Target: a bacterial protein annotated as a predicted endonuclease distantly related to archaeal Holliday junction resolvase.

Target sequence: MSNFELQEKAVKAATRFIERKGYELLEAGWTSPEGTRIDLVANDEDTLVFIDVTATEYGEGGFEGGKVKRSDLEIAAASWLAGNSPDGEIQVRFDIIDMLVVSADRALLRHHINAFSCGVE

Starting nanobody, numbered sequentially along the chain: QVQLVETGGGLVQPGGSLKLSCAASGSLLDFIIMGWYRQAPGKQRELVATMLLEYIVNSEDSVKGRFTISRDNAKNTVYLQMNSLKPEDTAVYYCNANSRKNFNLHYWGQGTQVTVSS

Computed backbone of the complex, before any changes:
């Protein structure tokens, strides 16, 4: 599976996961004018959540180097906020969803709420 | 050259409060990211609070609900209100900002000491 196809499937799976937790999806696969990206933007009640989704194939050798530095995610989030300008006193949060794809139909998922380390795990 | 100067540190009893100030030599509108970090002796520097533009980012669990970041654009000053202070909050607190024109350009203050002891 190509890295693009793996990431696309991972974002879709992460979307279903956060929606089951009650999050409201706002964006999927957003890219800033500067070329930085945010995999998901969602509301968790009164908190705006920027989510980095990382996927790795188990036992396939290649480890996806999709580490997103905290500073890159912060810059991308600031760009999104500048363009969308949400009203009121909202708080912002950064989450990581990492996925280990075991087979075509099986993946392990961990959700790291309020994470500032955007390293690949 | 932009300068950041922290003030407001000091000695306080557990359960007390302090408000730190970070005065910028230029306009806060020239920054896209601003934040507070702390470093206790023998430990790595850790993030305490961040603003993206005027939006507050949730703090780390250890300070959640006790520390609040804010800004006053007219005074070119960023604040950290610290409540319910614990001995574990003892550290040097630093202000940091990223330039809006060059996102890789960071400015750091010299720090202000906060000591929480009975």

All structures and binding effects described here come from computational predictions of the complex, not from measurements.

## Step 1: Position 58

The binder's Asn58, in CDR2, forms a backbone hydrogen bond with target Val92 and rests against Arg93. What does p.Asn58Asp do?

Result: Predicted affinity increases, and this becomes the working design. Asp58 keeps the same contacts. Its negative charge probably complements target Arg93, although no salt bridge is seen.

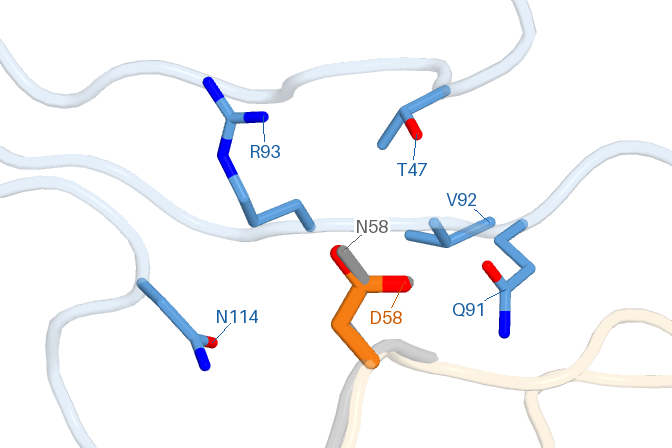
p.Asn58Asp near target Val92 and Arg93, with the old side chain gray, the new one orange and target residues blue. Throughout, dashed lines are the polar contacts of just the one model drawn; the description keeps to bonds found in a majority of the models.

## Step 2: Positions 52 and 53

In CDR2, Leu52 contacts target Glu74, Leu81 and Phe94, and Leu53 contacts Leu81 and Ala82. How do p.Leu52Tyr and p.Leu53Phe fare together?

Result: The variant ranks far worse and cannot be placed reliably on the target. The aromatic rings may be too bulky against this helix, but either could be responsible.

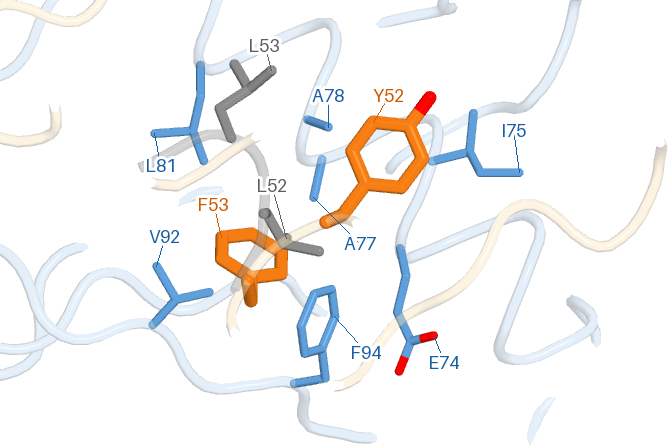
p.Leu52Tyr and p.Leu53Phe near target Glu74, Leu81 and Phe94.

## Step 3: Positions 52 and 106

Leu52 lies against target Glu74, Leu81 and Phe94, while His106 in CDR3 has no consistent contact. What follows from p.Leu52Ile with p.His106Glu?

Result: The pair is predicted to strengthen binding and joins the working design. Ile52 exchanges target Glu74 for Ala78, and Glu106 stays off the interface. Binder Ile33 also gains Ala78, while Phe103 trades Glu34 for Ala78 and Ser79. A closer fit to the helix is plausible, though neither substitution is tested alone.

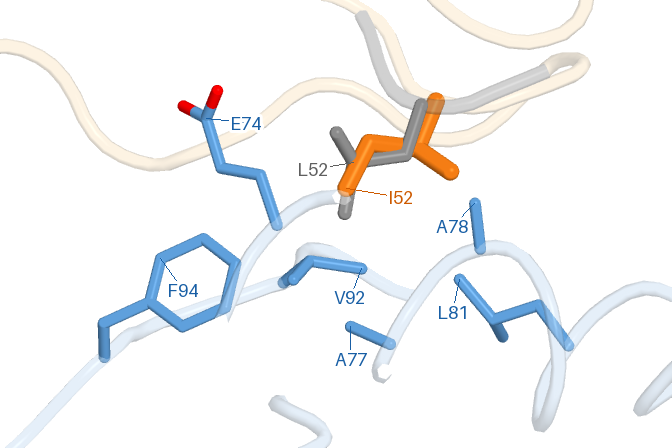
p.Leu52Ile near target Ala78, Leu81 and Phe94.

## Step 4: Positions 53 and 58

Leu53 touches target Leu81, and Asp58 sits against Val92 and Arg93. What happens with p.Leu53Arg and the reversion p.Asp58Asn?

Result: Predicted affinity is much lower. Arg53 hydrogen-bonds to the backbone of target Leu81 in place of nonpolar packing, and Asn58 retains the existing contacts. Undoing step 1 probably costs something, and a charge at a hydrophobic site may add to the loss.

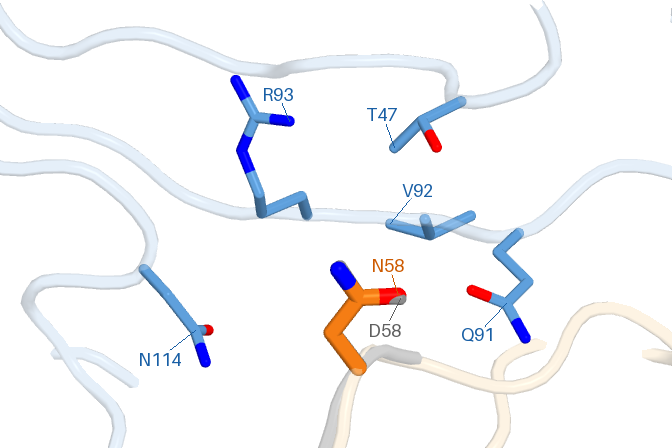
p.Asp58Asn near target Val92 and Arg93.

## Step 5: Positions 53 and 57

Leu53 meets target Leu81, and Val57, also in CDR2, meets Val92 and Phe94. What is the effect of p.Leu53Phe plus p.Val57Leu?

Result: This pair ranks far worse, with no dependable binding pose. Both side chains grow, so crowding is possible. Phe53 also appears in step 2, making it a suspect without proving its role.

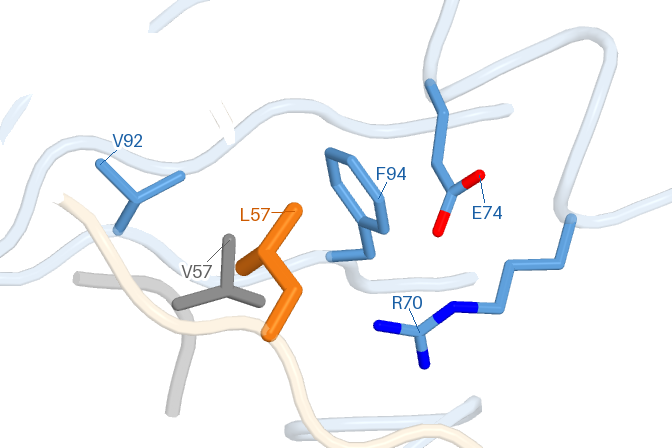
p.Val57Leu near target Val92 and Phe94.

## Step 6: Positions 32 and 57

Ile32 in CDR1 rests on target Ala78, and Val57 on Val92 and Phe94. How does the binder respond to p.Ile32Leu and p.Val57Thr?

Result: Predicted affinity decreases sharply, and the binder's placement is again uncertain. Threonine brings a hydroxyl to a nonpolar site and leucine shifts the branch point at 32, so either could disturb the fit.

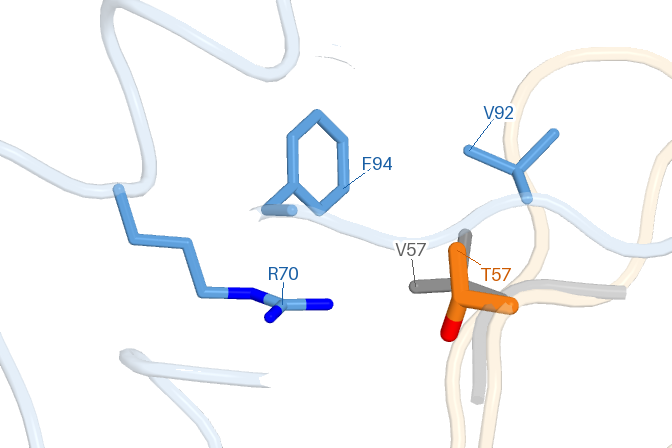
p.Val57Thr near target Val92 and Phe94.

## Step 7: Positions 29 and 54

Neither Leu29 in CDR1 nor Glu54 in CDR2 touches the target consistently. What comes of p.Leu29Ser with p.Glu54Arg?

Result: The variant ranks better, and the working design takes both substitutions. Arg54 hydrogen-bonds to the backbone of target Pro86, Ser29 remains off the interface, and binder Tyr55 loses target Ile90. The new bond and the charge reversal near target Asp87 may help, though Ser29 could contribute too.

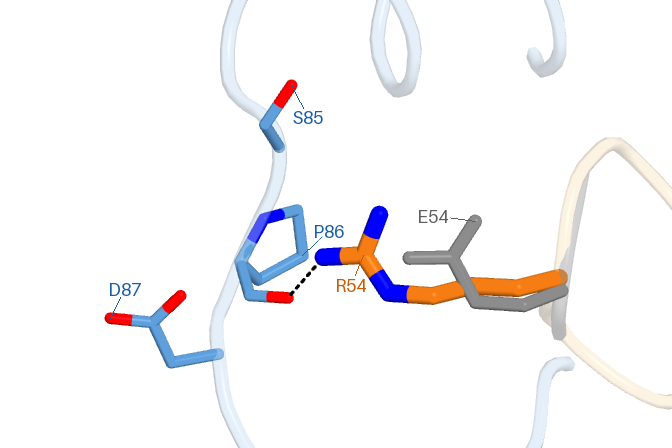
p.Glu54Arg near target Ser85, Pro86 and Asp87.

## Step 8: Positions 33 and 58

Ile33 in CDR1 covers target Glu74, Ile75 and Ala78, while Asp58 adjoins Val92 and Arg93. What do p.Ile33Thr and p.Asp58Ser do?

Result: They are predicted to weaken binding greatly. Thr33 keeps only Glu74, and binder Leu53 and Phe103 also lose helix contacts. Ser58 adds hydrogen bonds to target Gln91 and Val92, which apparently cannot offset the lost packing, the lost charge, or both.

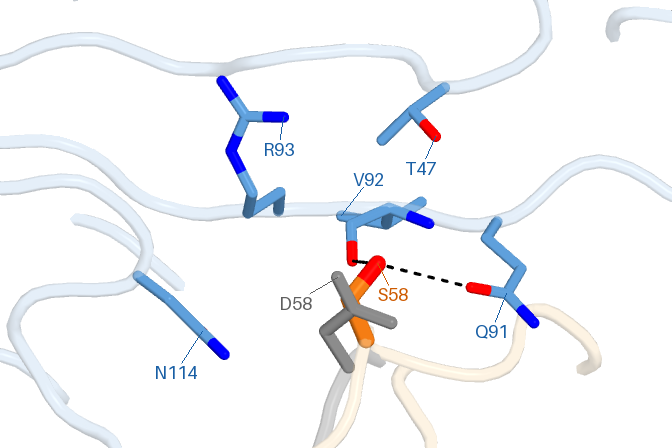
p.Asp58Ser near target Gln91, Val92 and Arg93.

## Step 9: Position 56

Ile56 in CDR2 bonds to target Val92, backbone to backbone. How does p.Ile56Thr compare?

Result: Predicted affinity is about the same, and the working design keeps Ile56. The bond survives, and binder Asp58 picks up target Gln91 and Asn114. Position 56 probably tolerates the change because its backbone makes the contact.

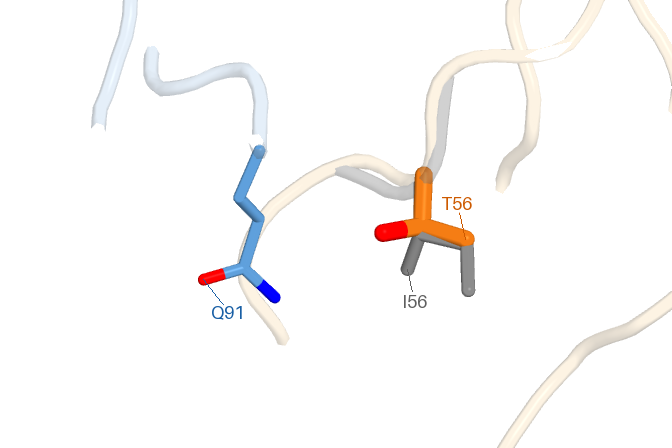
p.Ile56Thr near target Gln91.

## Step 10: Positions 98 and 103

In CDR3, Asn98 has no lasting contact, whereas Phe103 lies across target Ile75, Ala78 and Ser79. What happens with p.Asn98Arg and p.Phe103Leu?

Result: The variant ranks about level and is not adopted. Leu103 retains only Ile75, and Arg98 grazes target Ser71 and Ile75. The ring's wider reach seems dispensable, at least alongside Arg98.

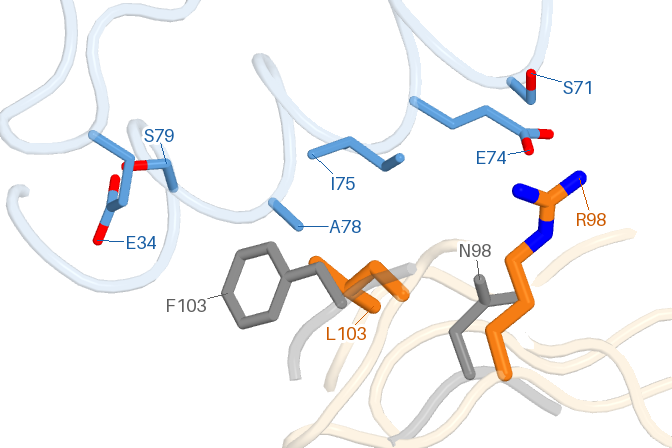
p.Phe103Leu and p.Asn98Arg near target Ser71, Ile75, Ala78 and Ser79.

## Step 11: Positions 57 and 104

Val57 contacts target Val92 and Phe94, and Asn104 in CDR3 just brushes Ile75. What results from p.Val57Leu with p.Asn104Leu?

Result: Predicted affinity is lower. Leu104 still only skims Ile75. Leu57 keeps its partners and, like Asp58, gains a hydrogen bond to target Gln91, but binder Ile52 loses Phe94. The longer side chain may displace Ile52, although its effect is not isolated.

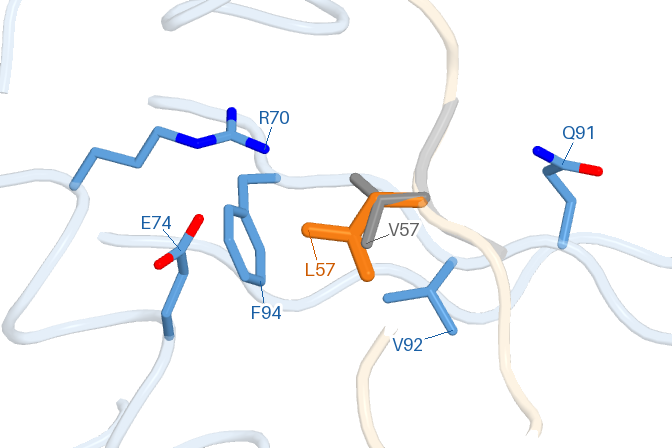
p.Val57Leu near target Gln91, Val92 and Phe94.

## Step 12: Position 32

Ile32 sits against target Ala78. What does p.Ile32Val change?

Result: Predicted affinity hardly moves, so Ile32 stays. Val32 only just reaches Ala78, and binder Ile52 gains target Glu74. Isoleucine's extra carbon appears to contribute little.

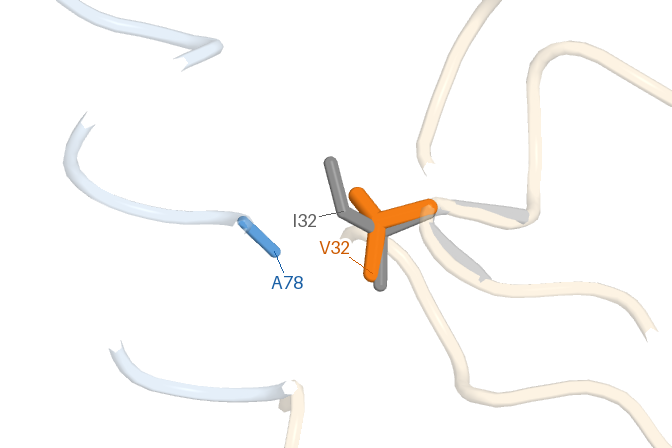
p.Ile32Val near target Ala78.

## Step 13: Positions 53 and 59

Leu53 rests on target Leu81 and Ala82, and the backbone of Ser59 in CDR2 hydrogen-bonds to Asn114. How do p.Leu53Arg and p.Ser59Gln fare?

Result: The design ranks far worse. Gln59 preserves the bond, but Arg53 makes only glancing contact with target Leu81, Ala82 and Ser85. Together with step 4, this points to lost hydrophobic packing at 53, though arginine is never tried there alone.

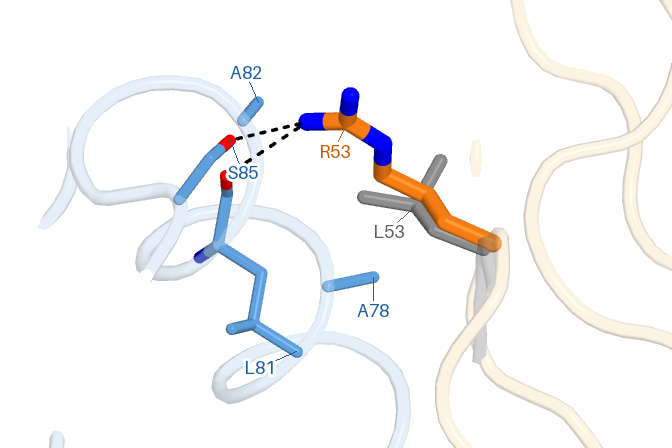
p.Leu53Arg near target Leu81, Ala82 and Ser85.

## Step 14: Position 98

Asn98 makes no regular contact with the target. What does p.Asn98Arg do by itself?

Result: The ranking is essentially unchanged, and Asn98 is retained. Arg98 settles against target Ile75, while binder Phe103 loses Ala78 and Ser79, so gain and loss may cancel. Comparison with step 10 suggests that leucine and phenylalanine serve similarly at 103 when Arg98 is present.

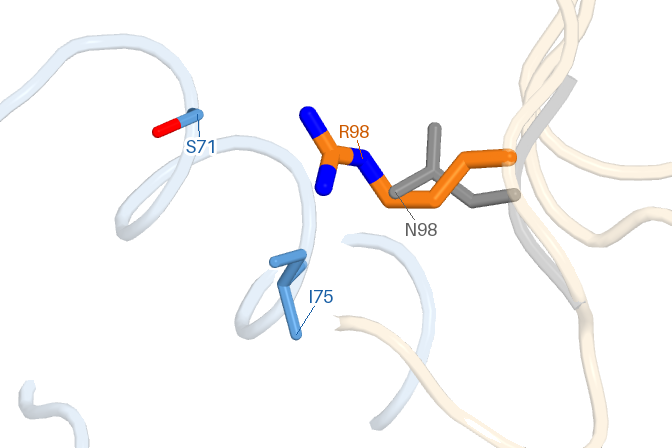
p.Asn98Arg near target Ser71 and Ile75.

## Step 15: Position 50

Thr50 in CDR2 lightly touches target Arg70 and Glu74. What is the effect of p.Thr50Arg?

Result: Predicted affinity decreases. Arg50 packs against Glu74 and forms a salt bridge with it, while binder Phe103 loses target Ala78. The contacts do not clearly explain the drop, though arginine's bulk or its proximity to target Arg70 may outweigh the bridge.

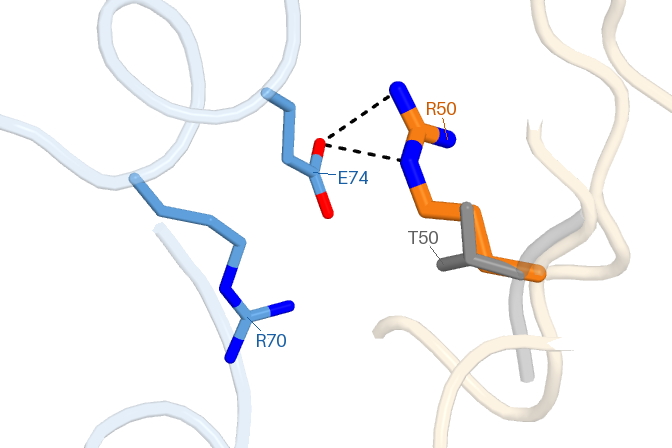
p.Thr50Arg near target Arg70 and Glu74.

## Step 16: Position 32

Ile32 contacts target Ala78. How does p.Ile32Leu perform on its own?

Result: It is predicted to weaken binding substantially. Leu32 still meets Ala78, but binder Ile33 and Phe103 lose that residue, and Phe103 also loses Ser79. Since valine is tolerated, this position probably needs branching close to the backbone, at the beta carbon. Leu32 could also account for step 6, leaving the effect of Thr57 unresolved.

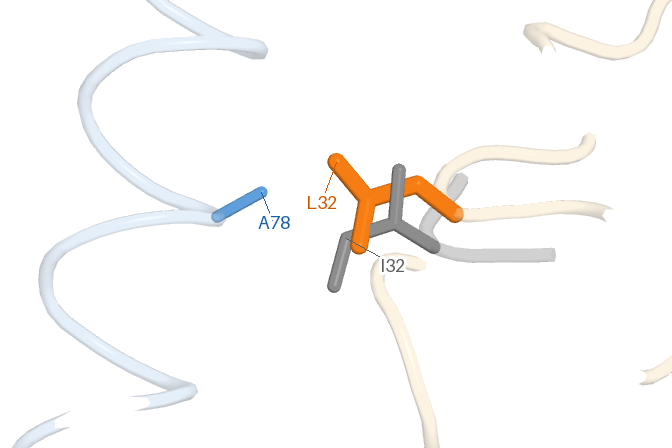
p.Ile32Leu near target Ala78.

## The final design

The best design overall is the working design from step 7, carrying p.Leu29Ser, p.Leu52Ile, p.Glu54Arg, p.Asn58Asp and p.His106Glu. It ranks far better than the starting nanobody, and its interface is predicted with moderate confidence.

Final sequence: QVQLVETGGGLVQPGGSLKLSCAASGSLSDFIIMGWYRQAPGKQRELVATMILRYIVDSEDSVKGRFTISRDNAKNTVYLQMNSLKPEDTAVYYCNANSRKNFNLEYWGQGTQVTVSS

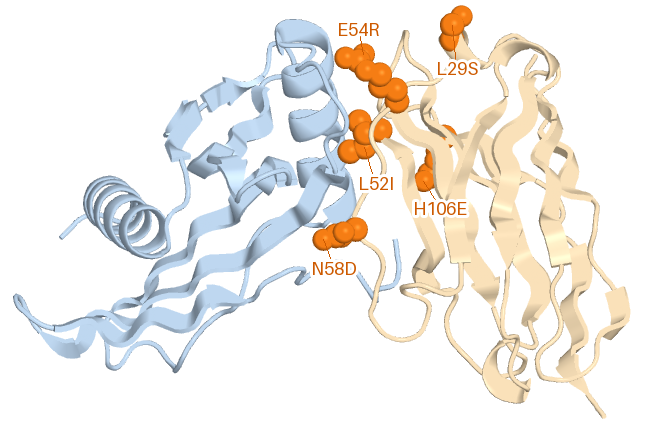
The final complex, with the target pale blue, the binder pale orange and side chains that differ from the start as orange spheres.

## What the predictions favor

Against the target helix from Glu74 to Ala82 and neighboring Phe94, the predictions favor aliphatic binder side chains: isoleucine or valine at 32, isoleucine at 33 and 52, leucine at 53 and valine at 57. Position 103 accepts phenylalanine or, alongside Arg98, leucine.

Along the target strand, the backbones of binder residues 56 and 58 bond to Val92. Isoleucine or threonine suits 56, and aspartate is favored at 58, beside Arg93. Binder Arg54 and Tyr55 bond to the backbone of target Pro86, and Ser59 to Asn114. Framework Gln44, Leu47 and Glu60 also touch the target but are untested.

The clearest things to avoid are leucine at 32 and arginine at 50. Evidence from paired substitutions also argues against aromatics at 52 and 53, arginine at 53, threonine at 33 and leucine at 57. Added hydrogen bonds or salt bridges do not reliably raise predicted affinity when nonpolar packing is lost.